# An antibody Fv against an anti-sigma factor antagonist

The binder covers a mixed surface on a Bacteroidota anti-sigma factor antagonist: acidic strands and loops, an aromatic patch and part of a helix. All structures and binding effects here are computed estimates, untested by experiment.

Target sequence: MDVEKENFSDVMVLTLVAKDANLSRSDIFKEYVFEEIESGESNIVISFENVEYLDSSFLGALVAILKKLTPIGGKLVLVELNNDIQNLFELTRLDKIFIIRNSVDSAYIEFKK

Starting design: VH: DVQLQESGPSLVKPSQTLSLTCSVTGDLSNIGIWSWIRKFPGNRLEYMGYVFLGEFYKYNPSLKSRISITRDTSKNQYYLDLNSVTTEDTATYYCANRRGKYWGQGTLVTVSA VL: DIVLTQSPATLSVTPGNSVSLSCRASQSVGSRLHWYQQKSHESPRLLIKFMNMRDSGIPSRFSGSGSGTDFTLSINSVETEDFGMYFCQQRNQFPYTFGGGTKLEIK

Here is the predicted structure of the unmutated complex.
């Protein structure tokens, strides 16, 4: 899975370059983010601007990333979810586990509190 | 939906500062990084620069120290200041988000004595 | 700066026929190449992002392909509303740059 990366100070923004966030991409993305965390990144924004569909394997990857960040005091913010994906998070109650914001700038503000 | 509108003078004299405002309305939840782009006579587009949160700036080196892009978060406005203009700065100026999804309608600025 | 060279400069086509517009980068931009349409008196409209992804609401007759340095915008069965300017843009390396454009006009 191709990912656009940009850092703003100590916040890393990852934009997923895929329409489908599914099983074939979930492990590769997770391992990419784990490598970034192990190299020192702890404040991570993931943008779903391009993503139209995601499945349970990708949700599992997101949970794993959150679990890796929690012990080191890191934060994960998800942004730009479309309505279908937002509904999926609500139906699975993952909206209560993840910090979800509408935009990169509102996500950045979350890290400054 | 996000709406962008450029405003400012349509005529500026050489050596003066060109100052433009981009007013943003609508659903601001998908707005993060704001750009100014200009289109010269002859259809050449130039990416002038961007600002994120009023803290992070990148300016096209071709504009050197002449350019400033700023944000007023209280008014949802973004500003372009271009110092020491010449007739070669005559162009249609657009504000847009960095990813190019949302554009203003453009404002023609003529630099003439 | 990464130079984007678009060809041809002008492309004349009869509606219903298919066309391909070329954009070549002076160095690799990966998949970070985007395509815009601009009609007279309008703002640019994003068509294709990240080489091959249609933006929301863009008709399926538009498609993008390529890799690295060589990119193509394809319009299958051109419609009269498709006439205008087409620009490519790279956002792999700042400053971001645009190609010189291709004018698509009626034959």
């Amino acid at each position: 899975m191709d990912v656009e990366k940009e850092n703003f100070s100590d916040v890393m923004v990852l934009t997923l370059v895929a329409k489908d966030a599914n099983l074939s991409r979930s492990d590769i993305f997770k391992e990419y983010v784990f490598e970034e965390i192990e190299s020192g990144e702890s404040n991570i924004v993931i943008s779903f601007e391009n993503v139209e569909y995601l499945d349970s394997s990708f949700l599992g990857a997101l949970v794993a990333i959150l679990k890796k960040l929690t012990p080191i005091g890191g934060k994960l913010v998800l942004v730009e979810l479309n309505n279908d994906i937002q509904n999926l998070f609500e139906l699975t109650r993952l909206d209560k586990i993840f910090i979800i914001r509408n935009s990169v700038d509102s996500a950045y503000i979350e890290f400054k509190k | 939906d996000v709406q962008l509108q450029e405003s400012g003078p349509s005529l500026v004299k050489p050596s003066q500062t060109l100052s433009l405002t981009c007013s943003v309305t609508g659903d601001l939840s998908n707005i993060g990084i704001w750009s100014w782009i200009r289109k010269f006579p002859g259809n050449r587009l130039e990416y002038m620069g961007y600002v994120f949160l009023g803290e992070f700036y990148k300016y096209n080196p071709s504009l050197k120290s002449r350019i400033s892009i700023t944000r007023d978060t209280s008014k949802n406005q973004y500003y372009l200041d271009l110092n020491s203009v010449t007739t070669e700065d005559t162009a249609t100026y657009y504000c847009a988000n960095r990813r190019g999804k949302y554009w203003g309608q453009g404002t023609l600025v003529t630099v003439s004595a | 700066d990464i130079v984007l060279t678009q060809s041809p400069a002008t492309l004349s086509v009869t509606p219903g026929n298919s066309v391909s517009l070329s954009c070549r980068a002076s160095q690799s931009v990966g998949s970070r190449l985007h395509w815009y349409q601009q009609k007279s008196h309008e703002s640019p409209r994003l068509l294709i992002k990240f080489m091959n992804m249609r933006d929301s609401g863009i008709p399926s007759r538009f498609s993008g392909s390529g890799s690295g340095t060589d990119f193509t915008l394809s319009i299958n069965s051109v419609e009269t509303e498709d006439f205008g300017m087409y620009f490519c843009q790279q956002r792999n390396q700042f400053p971001y740059t645009f190609g010189g454009g291709t004018k698509l006009e009626i034959k």

Each chain is numbered sequentially. Binder residues carry VH or VL, and all others belong to the target. The baseline is the best design so far.

## The patch around Phe8 and Tyr108

Is VH F56Y predicted to make binding stronger or weaker? Much weaker. VH Phe56, in CDR-H2, rests against Phe8, Ser9 and Tyr108. Tyrosine adds only a hydroxyl, yet the variant has no reliable pose, so contacts cannot explain the drop.

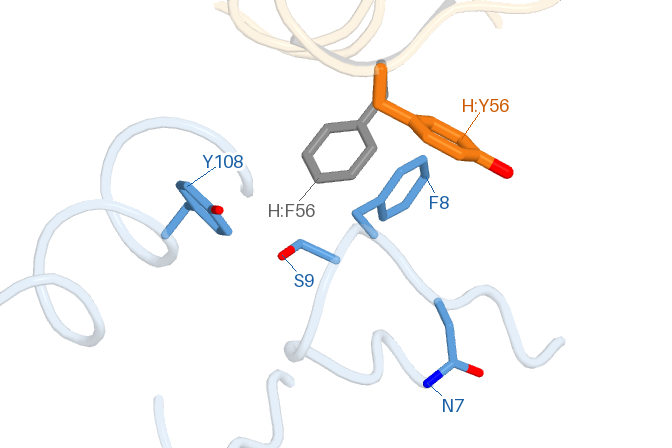
VH F56Y beside Phe8, Ser9 and Tyr108, with the old side chain gray, the new one orange and the target blue. These views use one predicted model apiece and draw its polar contacts as dashes; the text follows the consensus of the predictions, so the two can differ.

How do VH I31H and F52Y affect the modelled bound state? They greatly destabilise it. VH Ile31, in CDR-H1, only grazes Ser103 and Asp105, while VH Phe52, in CDR-H2, nestles against Phe8, Val104, Asp105 and Tyr108. No dependable pose emerges. A hydroxyl may be costly in this largely nonpolar spot, but either edit could be responsible.

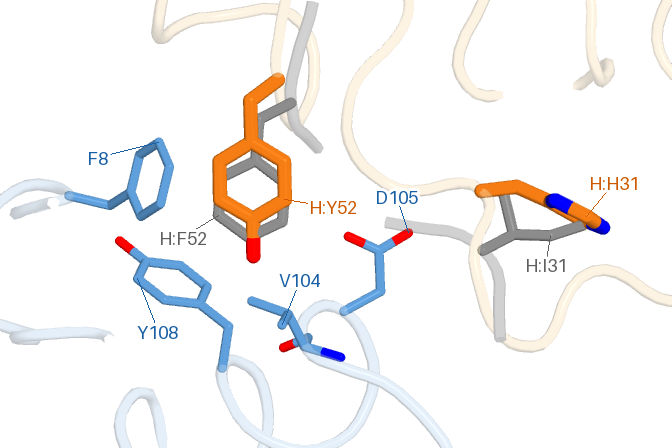
VH F52Y and I31H with Phe8, Val104, Asp105 and Tyr108.

Should we expect better or worse binding from VH F52S with VL K49I? Far worse. Serine removes the ring from the aromatic patch, and isoleucine cannot reproduce framework VL Lys49's salt bridge to Glu49 or hydrogen bond to Asn50. Either loss might explain why the complex cannot be placed with confidence.

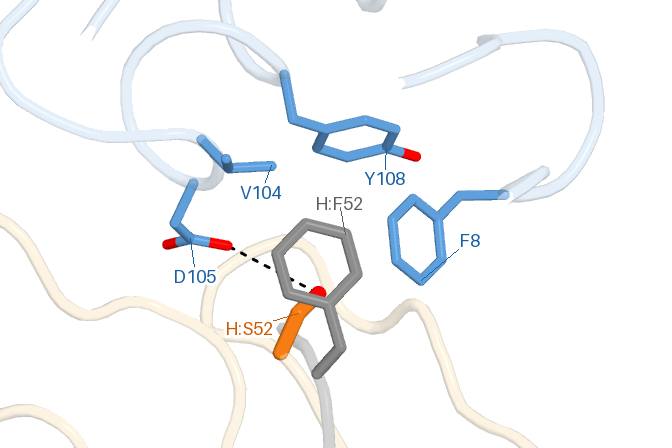
VH F52S with Phe8, Val104, Asp105 and Tyr108.

Stronger or weaker: what is predicted for VH E55S with F56A? Much weaker. VH Glu55 merely brushes Tyr108, so losing the neighbouring ring's packing on Phe8, Ser9 and Tyr108 seems the likelier cause. The pose is too uncertain to check.

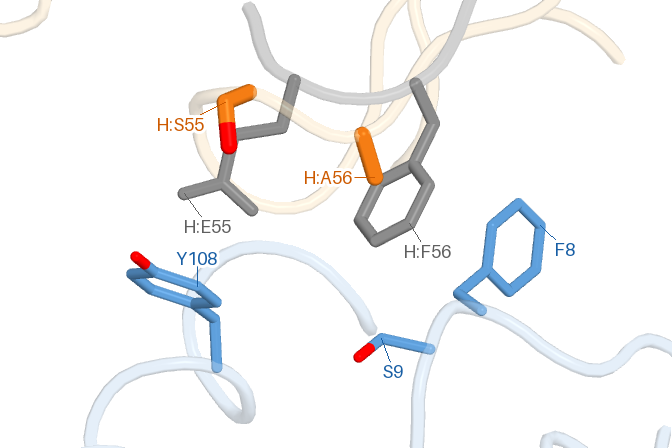
VH F56A and E55S with Phe8, Ser9 and Tyr108.

## The edges of the site

What does VH I31E do to the computed bound state? It stabilises it, and this variant becomes the baseline. Isoleucine grazes Ser103 and Asp105, and glutamate only Asp105. VH Ser29 loses its Asn102 packing and a backbone hydrogen bond to Ser103, and VH Phe52 leaves Tyr108. These contacts do not explain the gain, though glutamate may suit a position facing water.

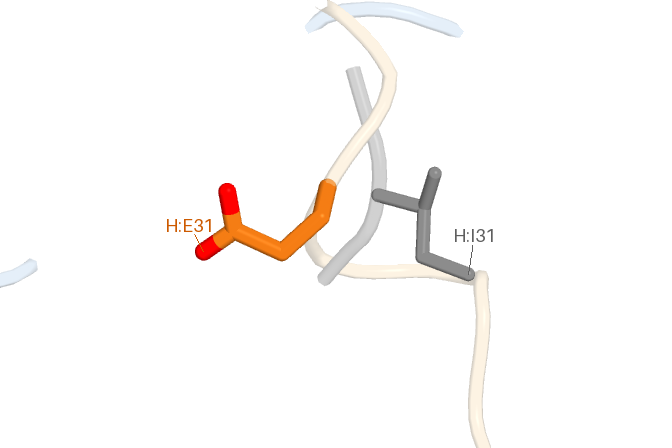
VH I31E, with no target residue near enough to draw.

Are VH F56Y and VL R32L together expected to bind better or worse than the baseline? Better, and both are carried forward. VH Tyr56 keeps only the Ser9 contact. In CDR-L1, VL Leu32 lies against Glu4, giving up arginine's salt bridge to Asp2 and hydrogen bond to the Val3 backbone. Meanwhile VH Arg99 swaps Glu80 for Glu4, VH Tyr50 trades its Glu6 hydrogen bond for packing on Phe8, and VH Phe52 regains Tyr108. Since F56Y fares badly alone in the starting design, its effect apparently depends on context.

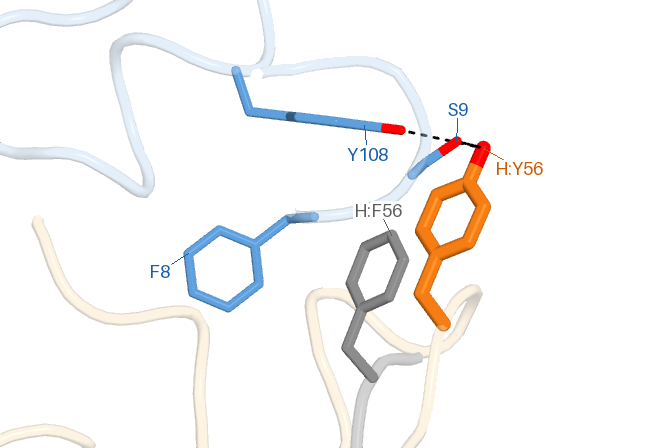
VH F56Y with Phe8, Ser9 and Tyr108.

Does the prediction for VH S29D with VL K49F come out stronger or weaker? Much weaker, with no trustworthy pose. VH Ser29 has no lasting contact in the baseline, whereas VL Lys49 bonds to Glu49 and Asn50. Losing the lysine may be the problem, although adding negative charge near an acidic target could also hurt.

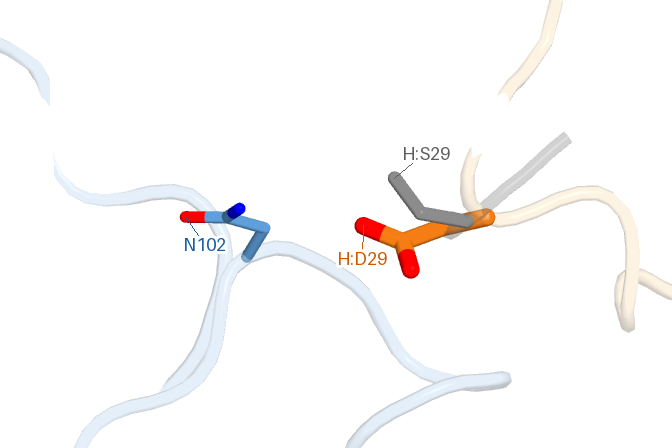
VH S29D near Asn102, with the variant overlaid on the earlier design's pose.

## The VH loops beside the helix

How does the modelled bound state respond to VH F52I with L53M? It is essentially unaltered, so the baseline stays. VH Ile52 only skims Val104 and Tyr108, where phenylalanine presses on Phe8, Asp105 and Tyr108. VH Met53 adds Asp105 to leucine's Tyr108 contact, perhaps compensating.

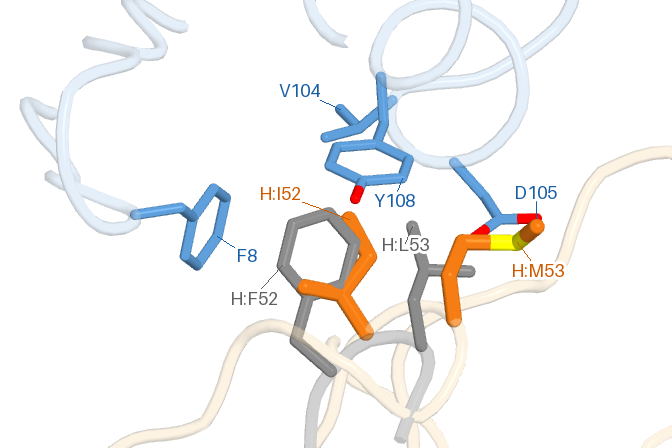
VH F52I and L53M with Phe8, Val104, Asp105 and Tyr108.

Would VH I33V with F52L bind better or worse, by prediction? Neither; it is about the same and is not kept. VH Val33 preserves isoleucine's Phe8 contact and gains a backbone hydrogen bond to Asp105. VH Leu52 loses Asp105 but still meets Phe8 and Tyr108, suggesting that nonpolar bulk can substitute for the ring.

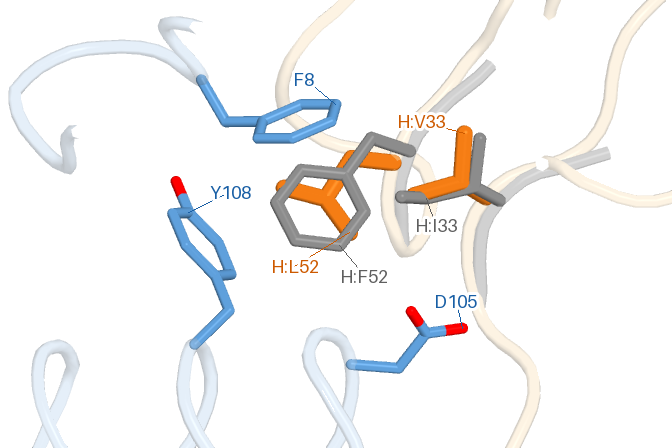
VH F52L and I33V with Phe8, Asp105 and Tyr108.

Is computed binding stronger or weaker with VH Y56D and VL L32F? Much weaker. Where tyrosine simply touches Ser9, VH Asp56 hydrogen-bonds to Ser9 and Tyr108. VL Phe32 adds Val3 to leucine's Glu4 contact. VH Arg99 returns from Glu4 to Glu80, and VH Arg71 pairs with Asp105. The new bonds may not repay the cost of stripping water from aspartate, but neither edit is isolated.

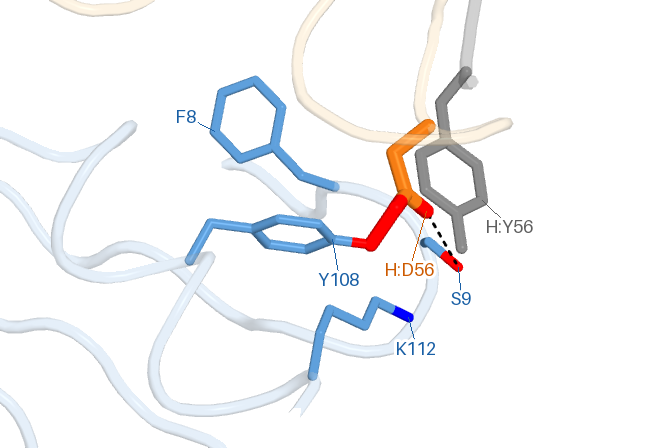
VH Y56D with Phe8, Ser9, Tyr108 and Lys112.

What is the modelled impact of VH E31G with F52L on the bound state? Little changes, and the baseline stands. Glycine, like glutamate, hardly touches the target, and leucine again covers Phe8 and Tyr108. VH Ile33 gains Val104, while VH Arg99 loses its Thr15 hydrogen bond. Glutamate itself seems dispensable here.

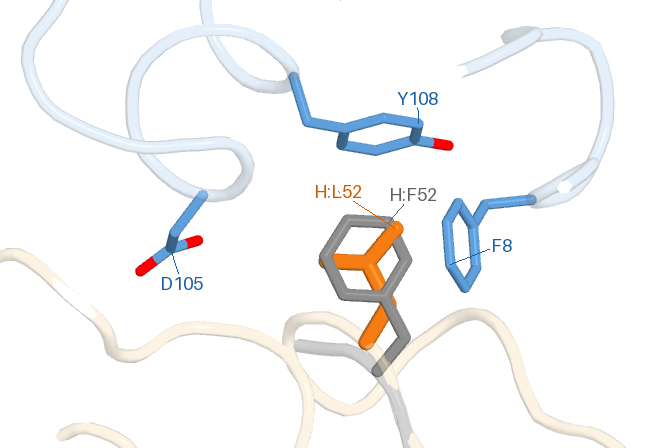
VH F52L with Phe8, Asp105 and Tyr108.

## The acidic strand and nearby loops

Do VH G100L and VL G30S promise better or worse predicted binding? Better, and the pair joins the baseline. Neither glycine has a stable target contact, nor does VH Leu100 in CDR-H3. VL Ser30, however, hydrogen-bonds to Asp2, and VL Tyr96 gains a bond to Glu6. These donors suit carboxylates, though an indirect effect of the leucine remains possible.

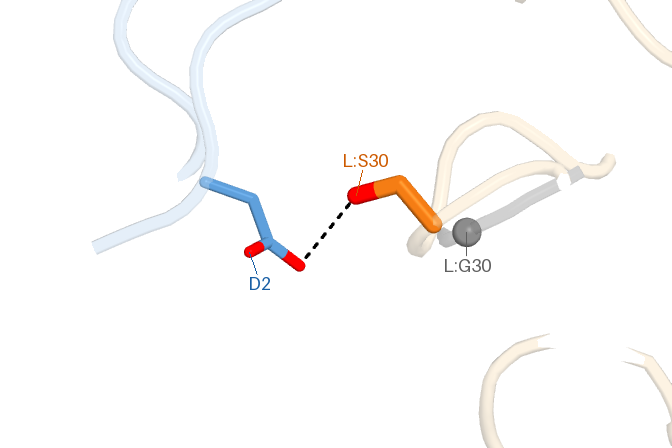
VL G30S with Asp2.

Should VL L32M with Y96V give stronger or weaker modelled binding? Weaker. Methionine extends leucine's Glu4 contact to Val17, but valine, in CDR-L3, cannot make tyrosine's hydrogen bond to Glu6. That loss may matter most, even though VH Arg99 now pairs with Glu6.

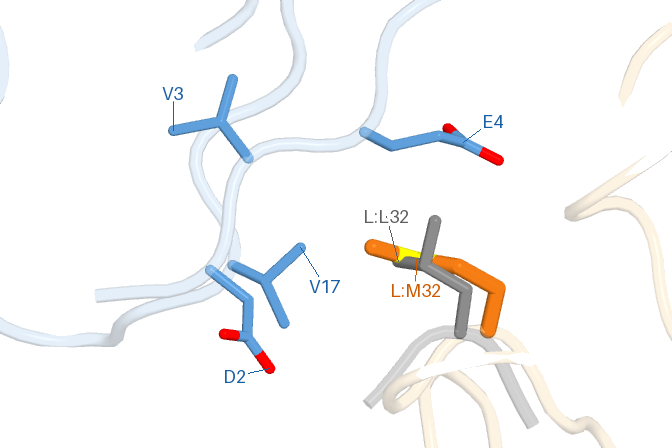
VL L32M with Asp2, Val3, Glu4 and Val17.

How would VH E31S with VL L32R change the computed bound state? They destabilise it. Serine, like glutamate, just brushes Asp105. VL Arg32 keeps the Glu4 contact and recovers its bonds to Asp2 and Val3, but VL Ser30 loses Asp2, and VL Arg91 loses salt bridges to Glu4 and Glu6. The added arginine may disrupt an existing network.

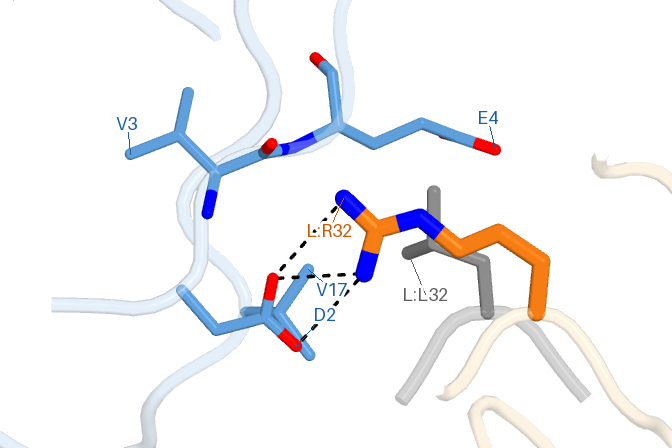
VL L32R with Asp2, Val3, Glu4 and Val17.

Is VH E55L with R99H expected to bind better or worse? Far worse. VH Leu55 drops glutamate's faint Tyr108 contact. In CDR-H3, VH Arg99 bridges Glu4 and Glu49 and hydrogen-bonds to Thr15, whereas histidine reaches only Glu49. VL Arg91 also loses Glu6. A shorter, mostly neutral side chain probably serves this acidic cluster poorly, though the edits are not tested separately.

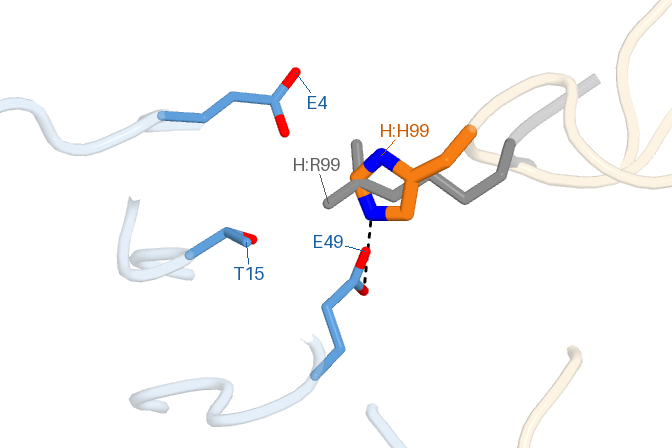
VH R99H with Glu4, Thr15 and Glu49.

Stronger or weaker: how is VH F52L with VL F50H predicted to bind? Weaker. VH Leu52 again keeps Phe8 and Tyr108. In CDR-L2, VL Phe50 lies across Glu4, Val17 and Asn50; histidine retains Val17 but hydrogen-bonds to the other two, and VL Tyr96 loses Glu6. Because F52L is tolerated in earlier pairs, the more polar ring is the likelier cause.

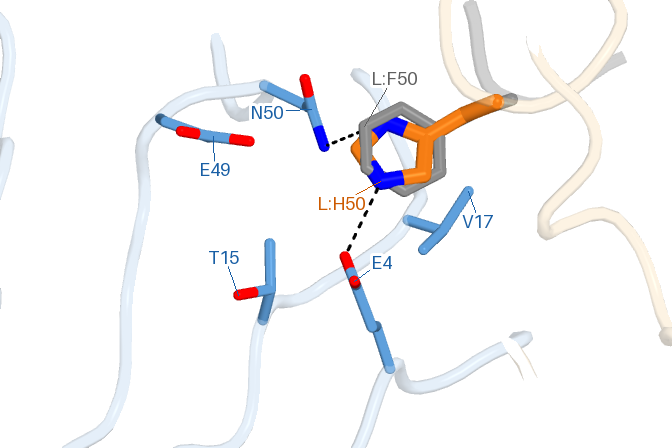
VL F50H with Glu4, Thr15, Val17, Glu49 and Asn50.

## The whole interface

The best design carries VH I31E, F56Y and G100L with VL G30S and R32L. It is predicted to bind far better than the start, with a confidently modelled interface.

Final design: VH: DVQLQESGPSLVKPSQTLSLTCSVTGDLSNEGIWSWIRKFPGNRLEYMGYVFLGEYYKYNPSLKSRISITRDTSKNQYYLDLNSVTTEDTATYYCANRRLKYWGQGTLVTVSA VL: DIVLTQSPATLSVTPGNSVSLSCRASQSVSSLLHWYQQKSHESPRLLIKFMNMRDSGIPSRFSGSGSGTDFTLSINSVETEDFGMYFCQQRNQFPYTFGGGTKLEIK

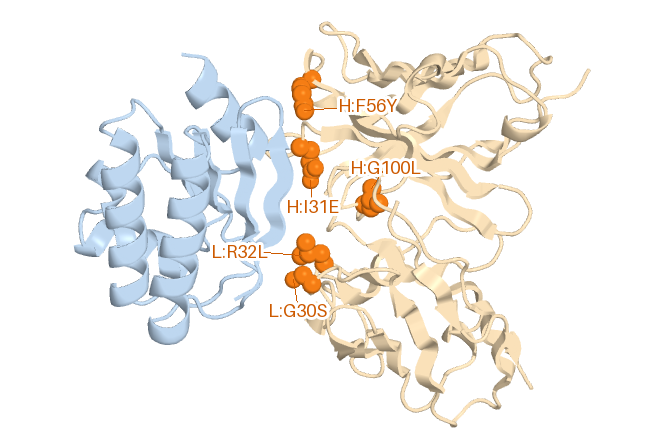
The final complex, with the target pale blue, the binder pale orange and side chains differing from the start as orange spheres.

## What this target wants

At Phe8 and Tyr108, the predictions favor nonpolar packing from VH Ile33, Tyr50, Phe52, Leu53 and Tyr56. VH position 52 appears to accept leucine or isoleucine, while VH position 56 seems to need a ring. Around Val17, they favor the hydrophobic VL Phe50 and Met53.

The acidic side favors well-placed positive charges and hydrogen-bond donors: VH Arg99 for Glu4 and Glu49, VH Arg98 and VL Tyr96 for Glu6, VL Arg91 for Glu4 and Glu6, and VL Ser30 and Ser31 for Asp2. Leucine suits VL position 32, beside Glu4.

The predictions argue against polar replacements at VH 52 or VL 50, small side chains at VH 56, arginine at VL 32, and loss of VH Arg99 or VL Tyr96. Hydrophobic replacements for VL Lys49 also look risky, although it makes no steady contact in the final model. These cautions rest on paired edits and remain inferences.